Designing a helical minibinder against RaiA

The target is the ribosome-associated translation inhibitor RaiA from the Patescibacteria group. Its site mixes aromatic and aliphatic side chains with many arginines and lysines, so a binder has to cover greasy helical surface while accommodating the positive charges beside it.

Target sequence: MHVIVQSKTFAVTEALRAFVEKHLSRLFRRKTRISQIIVYLESVPKRKNDLHATSAKIYIDLPGRNIVVQEKAEDLYLAIIQAAHSAARKLRKVKEKRMNNHVPRWAFVPEYKE

Starting binder, 72 residues: SIIEELKRAVEEAERTGDKEAIDDAMIVAFEALVELEGNPEVKRIGKRLVATIRRYGINRPVAKFLEKLLNQ

Structure prediction before any mutation:
């Protein structure tokens, strides 16, 4: 399972990258069908208390579909945790559905150009 | 089981107060909340984790988020 961490608004430090990679790998350790997780992080300098100053968007690449979630928070750590939780819940819902439709399992995921 | 993993992770976090142990316990707690939605033992153990996070003064905003989910 590959975890890719990117940001358009700040340089992702090794410590932050390691944190995100470790926690997402552990959170999804029982989901062996995940080939790749892409995490987009955004943090905008605050002028006052801004409850949406940070953002975490998570793309999860699965056979047959993708999961996309986004959460905003005052704190980047919280945004990451909220997004990971939302992604885990969506993944559980996908597992519970019973559908006979076999959709092609991939498309290029939109991502920031760098 | 997820409940046994959660119990062990929370006990380690309680014992050590290490940031890594607390982070690990939080991840197992969030997984357990998703997989065993509404489970009273997950809620009980999760509340122990919230208390541990607050005792060691680490990750206050995450403790509030976890507590919100446990009270649903």
């Amino acid at each position: 399972m590959h975890v890719i961490v990117q940001s358009k608004t700040f340089a992702v430090t090794e410590a932050l990258r390691a944190f995100v990679e470790k926690h997402l790998s552990r959170l999804f350790r029982r989901k062996t069908r995940i080939s790749q997780i892409i995490v987009y992080l955004e943090s905008v300098p605050k002028r006052k208390n801004d409850l949406h100053a940070t953002s975490a968007k998570i793309y999860i690449d699965l056979p047959g579909r993708n999961i996309v979630v986004q959460e905003k928070a005052e704190d980047l750590y919280l945004a990451i945790i909220q997004a990971a939780h939302s992604a885990a819940r969506k993944l559980r819902k996908v597992k519970e559905k019973r559908m006979n439709n076999h959709v092609p399992r991939w498309a290029f995921v939109p991502e920031y150009k760098e | 089981s997820i409940i046994e993993e959660l119990k062990r992770a929370v006990e380690e976090a309680e014992r050590t107060g290490d940031k890594e142990a607390i982070d690990d316990a939080m991840i197992v707690a969030f997984e357990a909340l998703v997989e065993l939605e509404g489970n009273p033992e997950v809620k009980r153990i999760g509340k122990r984790l919230v208390a541990t996070i607050r005792r060691y003064g680490i990750n206050r905003p995450v403790a509030k988020f976890l507590e919100k989910l446990l009270n649903q």

All structures and effects on binding here are a prediction model's informed guesses, not measurements. Each mutant is made from the parent sequence, meaning the best design so far, and all mutations are in the binder.

1. With N59->W and F65->Q, the complex is predicted to form less readily. Binder N59, in a loop, has no steady target contact, while F65 on helix 4 lies against target L78, I81, Q82 and H85. The mutant has no reliable pose. Losing the ring is a plausible cause, but the two mutations cannot be separated.

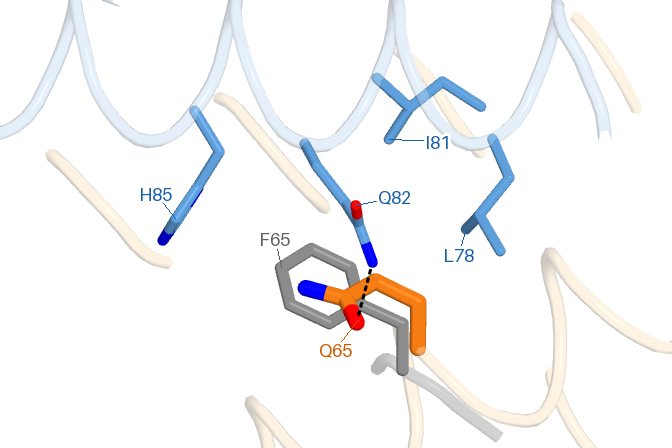
F65->Q near target L78, I81, Q82 and H85, with the old side chain gray, the new one orange and target residues blue. Dashes in these pictures mark polar contacts in a single prediction; some don't hold up in repeat predictions, and the text doesn't count them.

2. Next is F65->S alone. Predicted outcome: a large loss of affinity. Serine is small and polar, a poor substitute for a ring that covers target L78 and I81, and the model cannot place this binder confidently. That nonpolar coverage appears to matter.

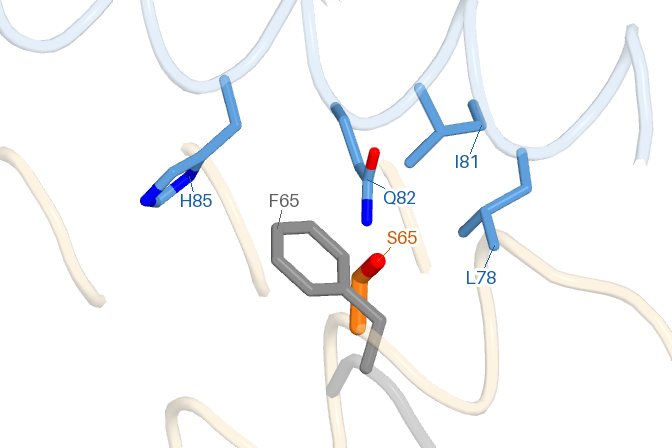
F65->S laid onto the parent's pose, with target L78, I81, Q82 and H85.

3. Given F30->W and E31->A, the mutant is expected to fall far short of the parent sequence. On binder helix 2, F30 touches target I81 and H85, and E31 forms a salt bridge with target R30. No convincing complex emerges, which could reflect the bulkier ring, the missing charge or both.

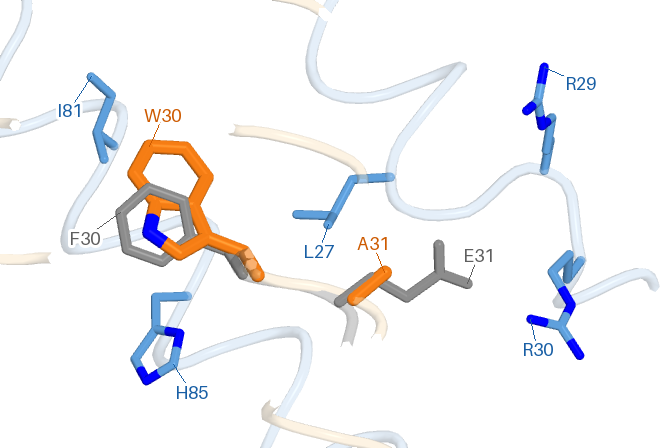
F30->W and E31->A with target R30, I81 and H85.

4. F30->L presumably makes the binder far superior to the parent sequence. Leucine keeps the contact with target H85 but gives up target I81, which also loses binder V62. Binder M26 now reaches that isoleucine, and binder D23 meets target F19 and Y77. A smaller hydrophobic side chain may let helix 2 settle more snugly. This mutant becomes the parent sequence.

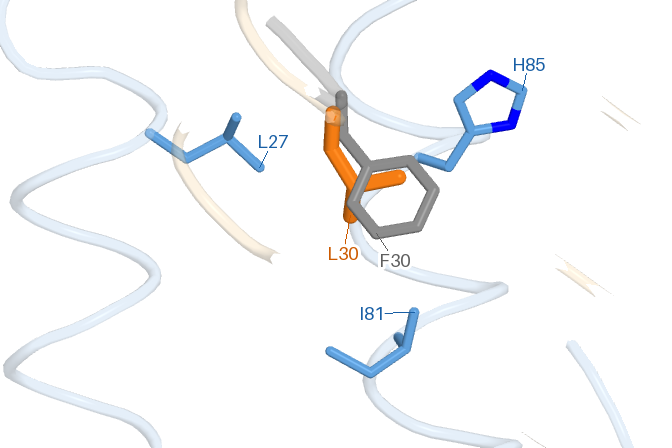
F30->L with target L27, I81 and H85.

5. The mutant with D23->L and N59->K probably binds much less strongly. On binder helix 2, D23 touches target F19 and hydrogen-bonds to target Y77, while leucine keeps only the former contact. Binder position 59 trades its packing against target Y77 for a salt bridge with target D75. The new charge pair apparently cannot make up for what is lost at the tyrosine.

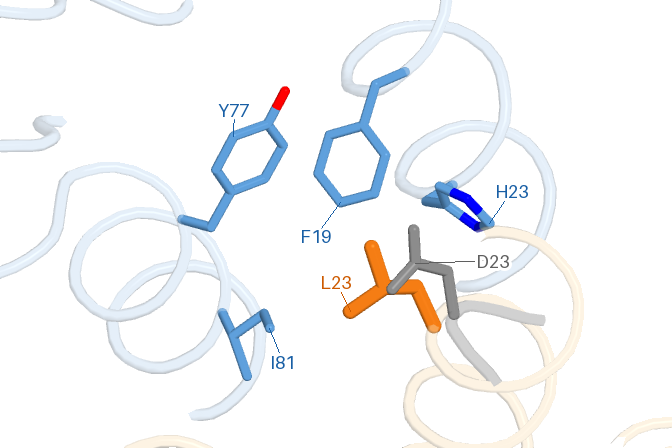
D23->L with target F19, H23, Y77 and I81.

6. Bottom line on I27->F with R60->M: much poorer predicted binding. Binder I27, on helix 2, rests against target H23, R26 and L27, whereas R60 on helix 4 has no lasting target contact. The mutant's pose is too uncertain for contacts to show which mutation is responsible.

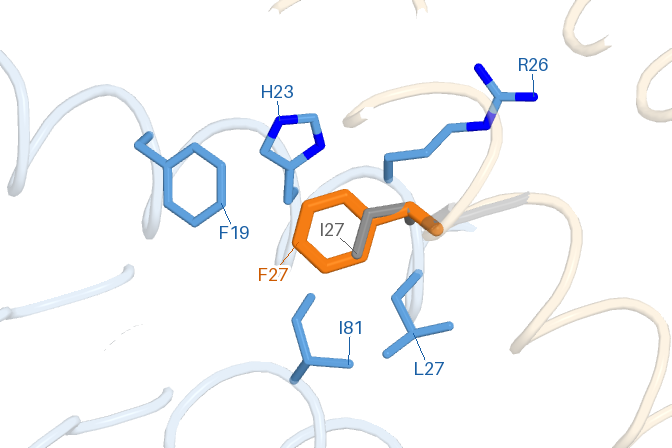
I27->F laid onto the parent's pose, with target F19, H23, R26, L27 and I81.

7. If the binder takes N59->K and F65->H, its complex is expected to form far less readily. The lysine loses the asparagine's contact with target Y77. Histidine still touches target L78 and Q82 but no longer I81 or H85. A smaller, more polar ring seems to cover this patch poorly, though the loop mutation may share the blame.

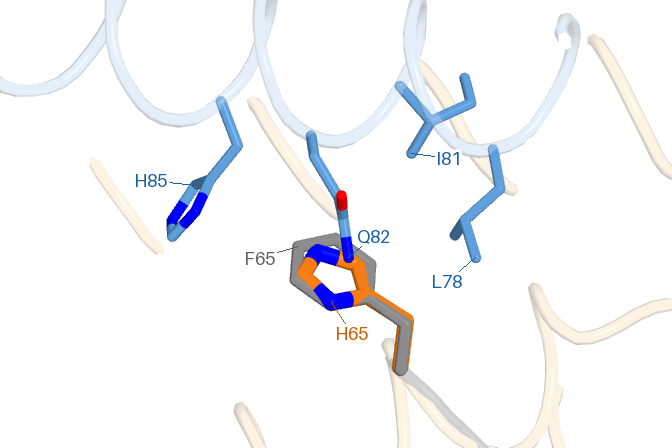
F65->H with target L78, I81, Q82 and H85.

8. For E31->S with E35->I, the prediction is a large loss of affinity. In the parent sequence, these helix 2 glutamates form salt bridges, E31 with target R29 and R30 and E35 with target K31. Neither replacement carries a charge to match that basic loop, which may be why the model finds no dependable pose.

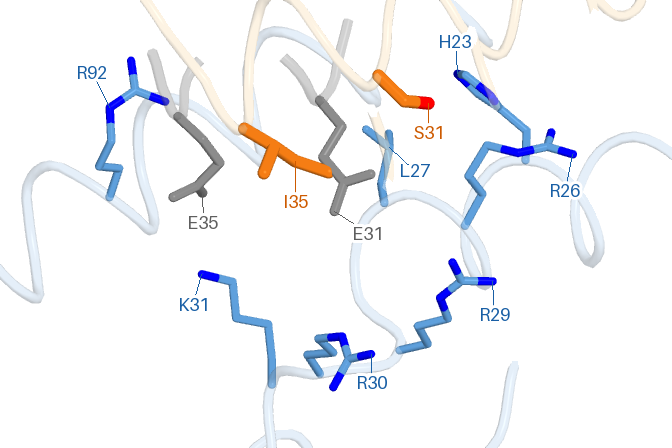
E31->S and E35->I with target R29, R30, K31 and R92.

9. Given E5->A and V34->F, binding is expected to fall well below that of the parent sequence. Binder E5, on helix 1, pairs with target R26 and R29, and V34, on helix 2, fits against target A88, R89 and R92. The mutant cannot be placed with confidence. Alanine removes a charge, and phenylalanine may crowd a spot that suits valine.

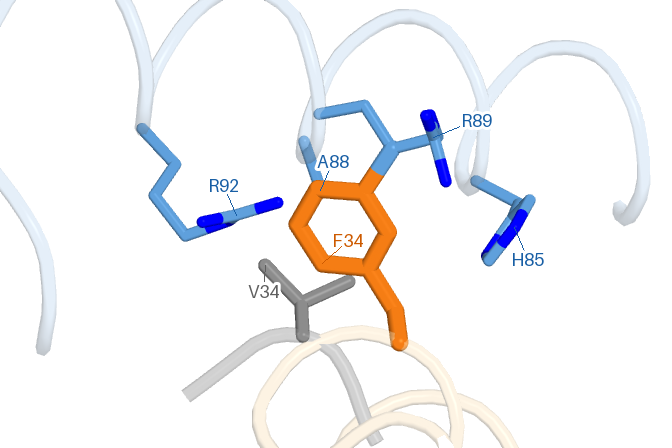
V34->F with target H85, A88, R89 and R92.

10. Together, I27->M and E31->P presumably make the binder far inferior to the parent sequence. They alter the side chain lying against target H23, R26 and L27 and remove the acid paired with target R29 and R30. No trustworthy pose results. Proline also lacks the backbone hydrogen-bond donor a helix relies on, so it may distort helix 2.

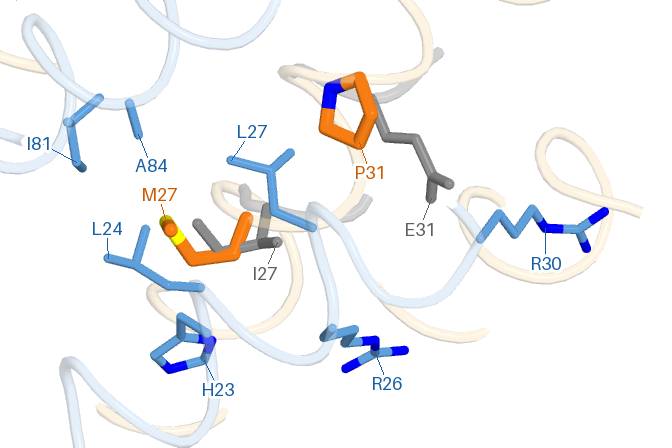
I27->M and E31->P with target H23, R26, L27 and R30.

11. The mutant with I27->M and V34->E probably binds far more weakly. Methionine keeps target H23 but loses R26 and L27. Glutamate stays against target A88 and R89 and forms a salt bridge with R92. That bridge may be too little to offset thinner packing or the cost of partly burying a charge.

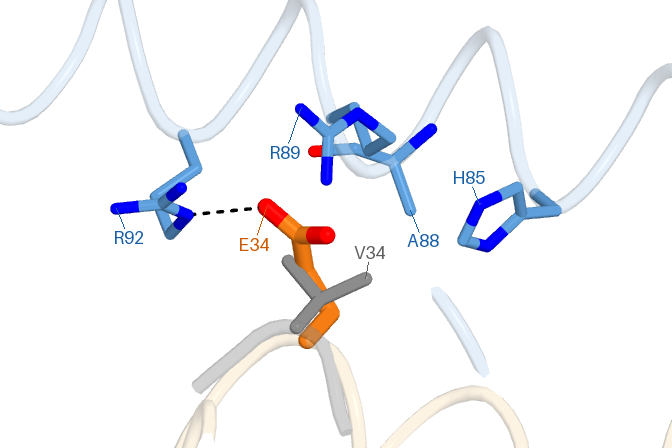
V34->E with target H85, A88, R89 and R92.

12. The verdict on E5->I with F65->M: much poorer modelled binding. Isoleucine cannot form the salt bridges to target R26 and R29, and flexible methionine lacks the flat face that phenylalanine offers target L78 and I81. With no settled pose, either loss could be responsible.

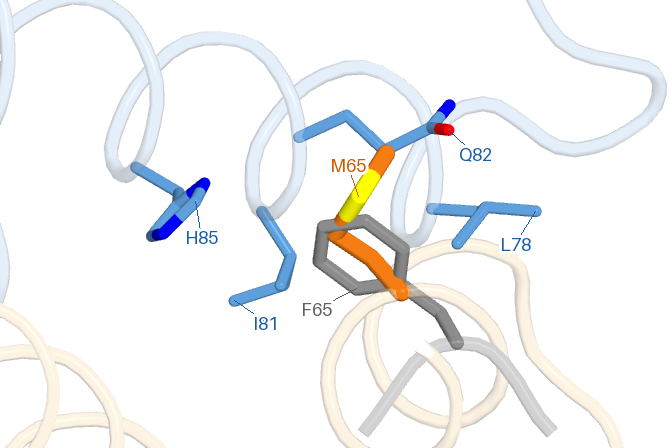
F65->M laid onto the parent's pose, with target L78, I81, Q82 and H85.

13. With D23->L alone, the complex is predicted to form much less readily. Leucine touches target F19 and Y77 but cannot make aspartate's hydrogen bond to the tyrosine. Binder N59 and V62 also leave target Y77, and binder I27 leaves target R26, while new contacts appear with target H23 and I81. The hydrogen bond plausibly helps hold the interface in register.

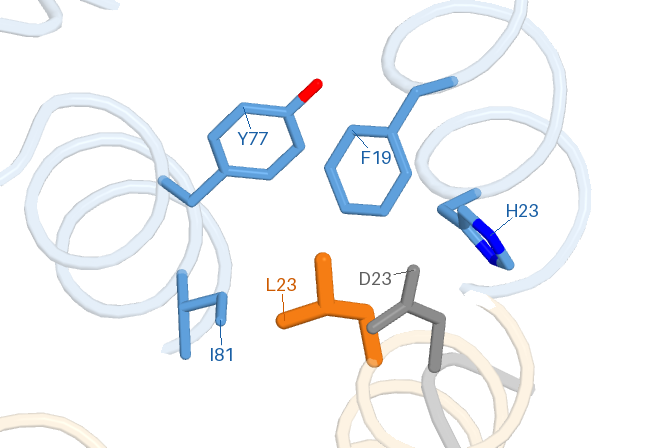
D23->L with target F19, H23, Y77 and I81.

14. Next come D23->N and I27->Q. Predicted outcome: a large drop in affinity. Asparagine still hydrogen-bonds to target Y77 but stops packing against it and target F19, and binder N59 loses the tyrosine too. Glutamine retains target H23 and R26 but not L27. The hydrogen bond alone seems insufficient once binder position 23 is neutral and position 27 is polar.

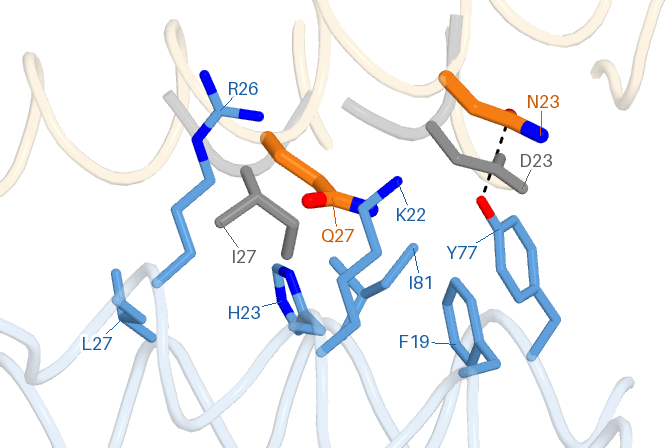
D23->N and I27->Q with target F19, H23, R26, L27 and Y77.

15. Given E20->R and F65->I, the mutant is expected to trail the parent sequence by a wide margin. Binder E20, on helix 2, pairs with target K22, which arginine would tend to repel. Isoleucine has less reach than the ring spanning target L78 to H85. Both changes could contribute, and the model offers no firm pose.

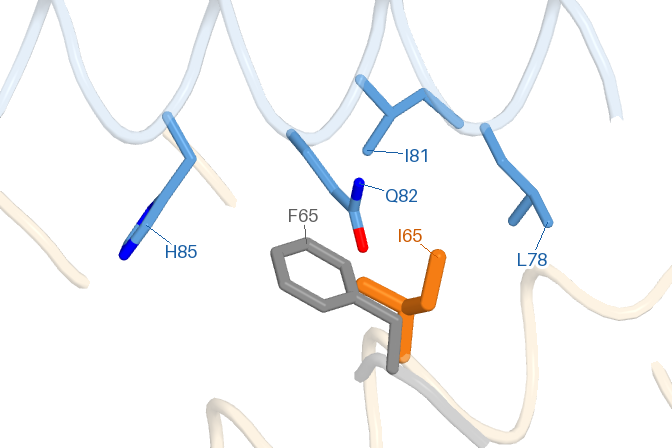
F65->I with target L78, I81, Q82 and H85.

16. K19->E with I27->F presumably makes the binder superior to the parent sequence. Binder position 19, on helix 2, has no steady target contact before or after. The new ring keeps target H23 and exchanges R26 and L27 for F19 and I81, while binder L30 gains target I81. The ring may fill the hydrophobic patch better, and the added acid may suit the basic site from a distance. Since I27->F fares badly alongside R60->M, its value seems to depend on context, and neither mutation earns sole credit. Both are kept.

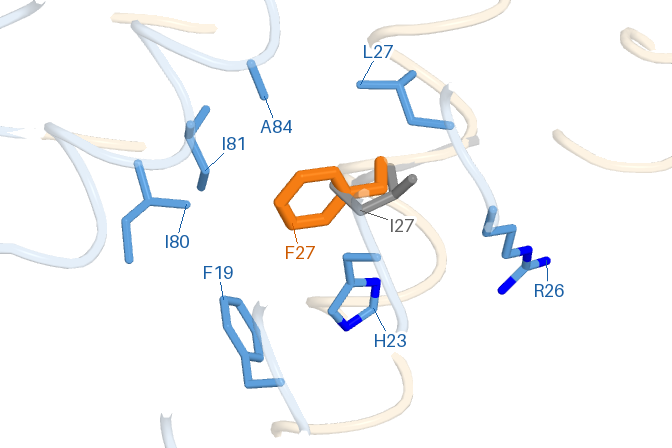
I27->F with target F19, H23, R26, L27 and I81.

The best design overall carries K19->E, I27->F and F30->L. It has a confidently modelled interface and is predicted to bind far better than the starting binder.

Final sequence: SIIEELKRAVEEAERTGDEEAIDDAMFVALEALVELEGNPEVKRIGKRLVATIRRYGINRPVAKFLEKLLNQ

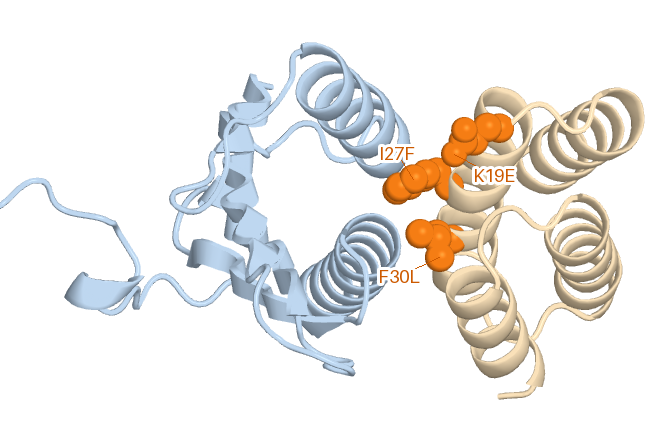
The whole final complex, with the target pale blue, the binder pale orange and the side chains from K19->E, I27->F and F30->L as orange spheres.

For this target, the predictions favor a hydrophobic center supplied by binder helices 2 and 4. Position 65 does best with phenylalanine, spanning target L78, I81, Q82 and H85, although only the swap to serine is tested alone. Position 30 prefers leucine to phenylalanine beside target H85. In the final combination, binder F27 meets target F19, H23 and I81, and compact V34 sits against target A88, R89 and R92.

Around that center, the predictions favor acids: binder D23 hydrogen-bonded to target Y77, E20 and D24 facing target K22, and E5, E31 and E35 facing the target loop from R29 to K31. They argue against a greasy leucine at binder position 23 or a small polar residue at 65. Less certainly, because the evidence comes from paired mutations, they also discourage removing or reversing the outer charges, adding bulk at 30 or 34, and putting proline in helix 2.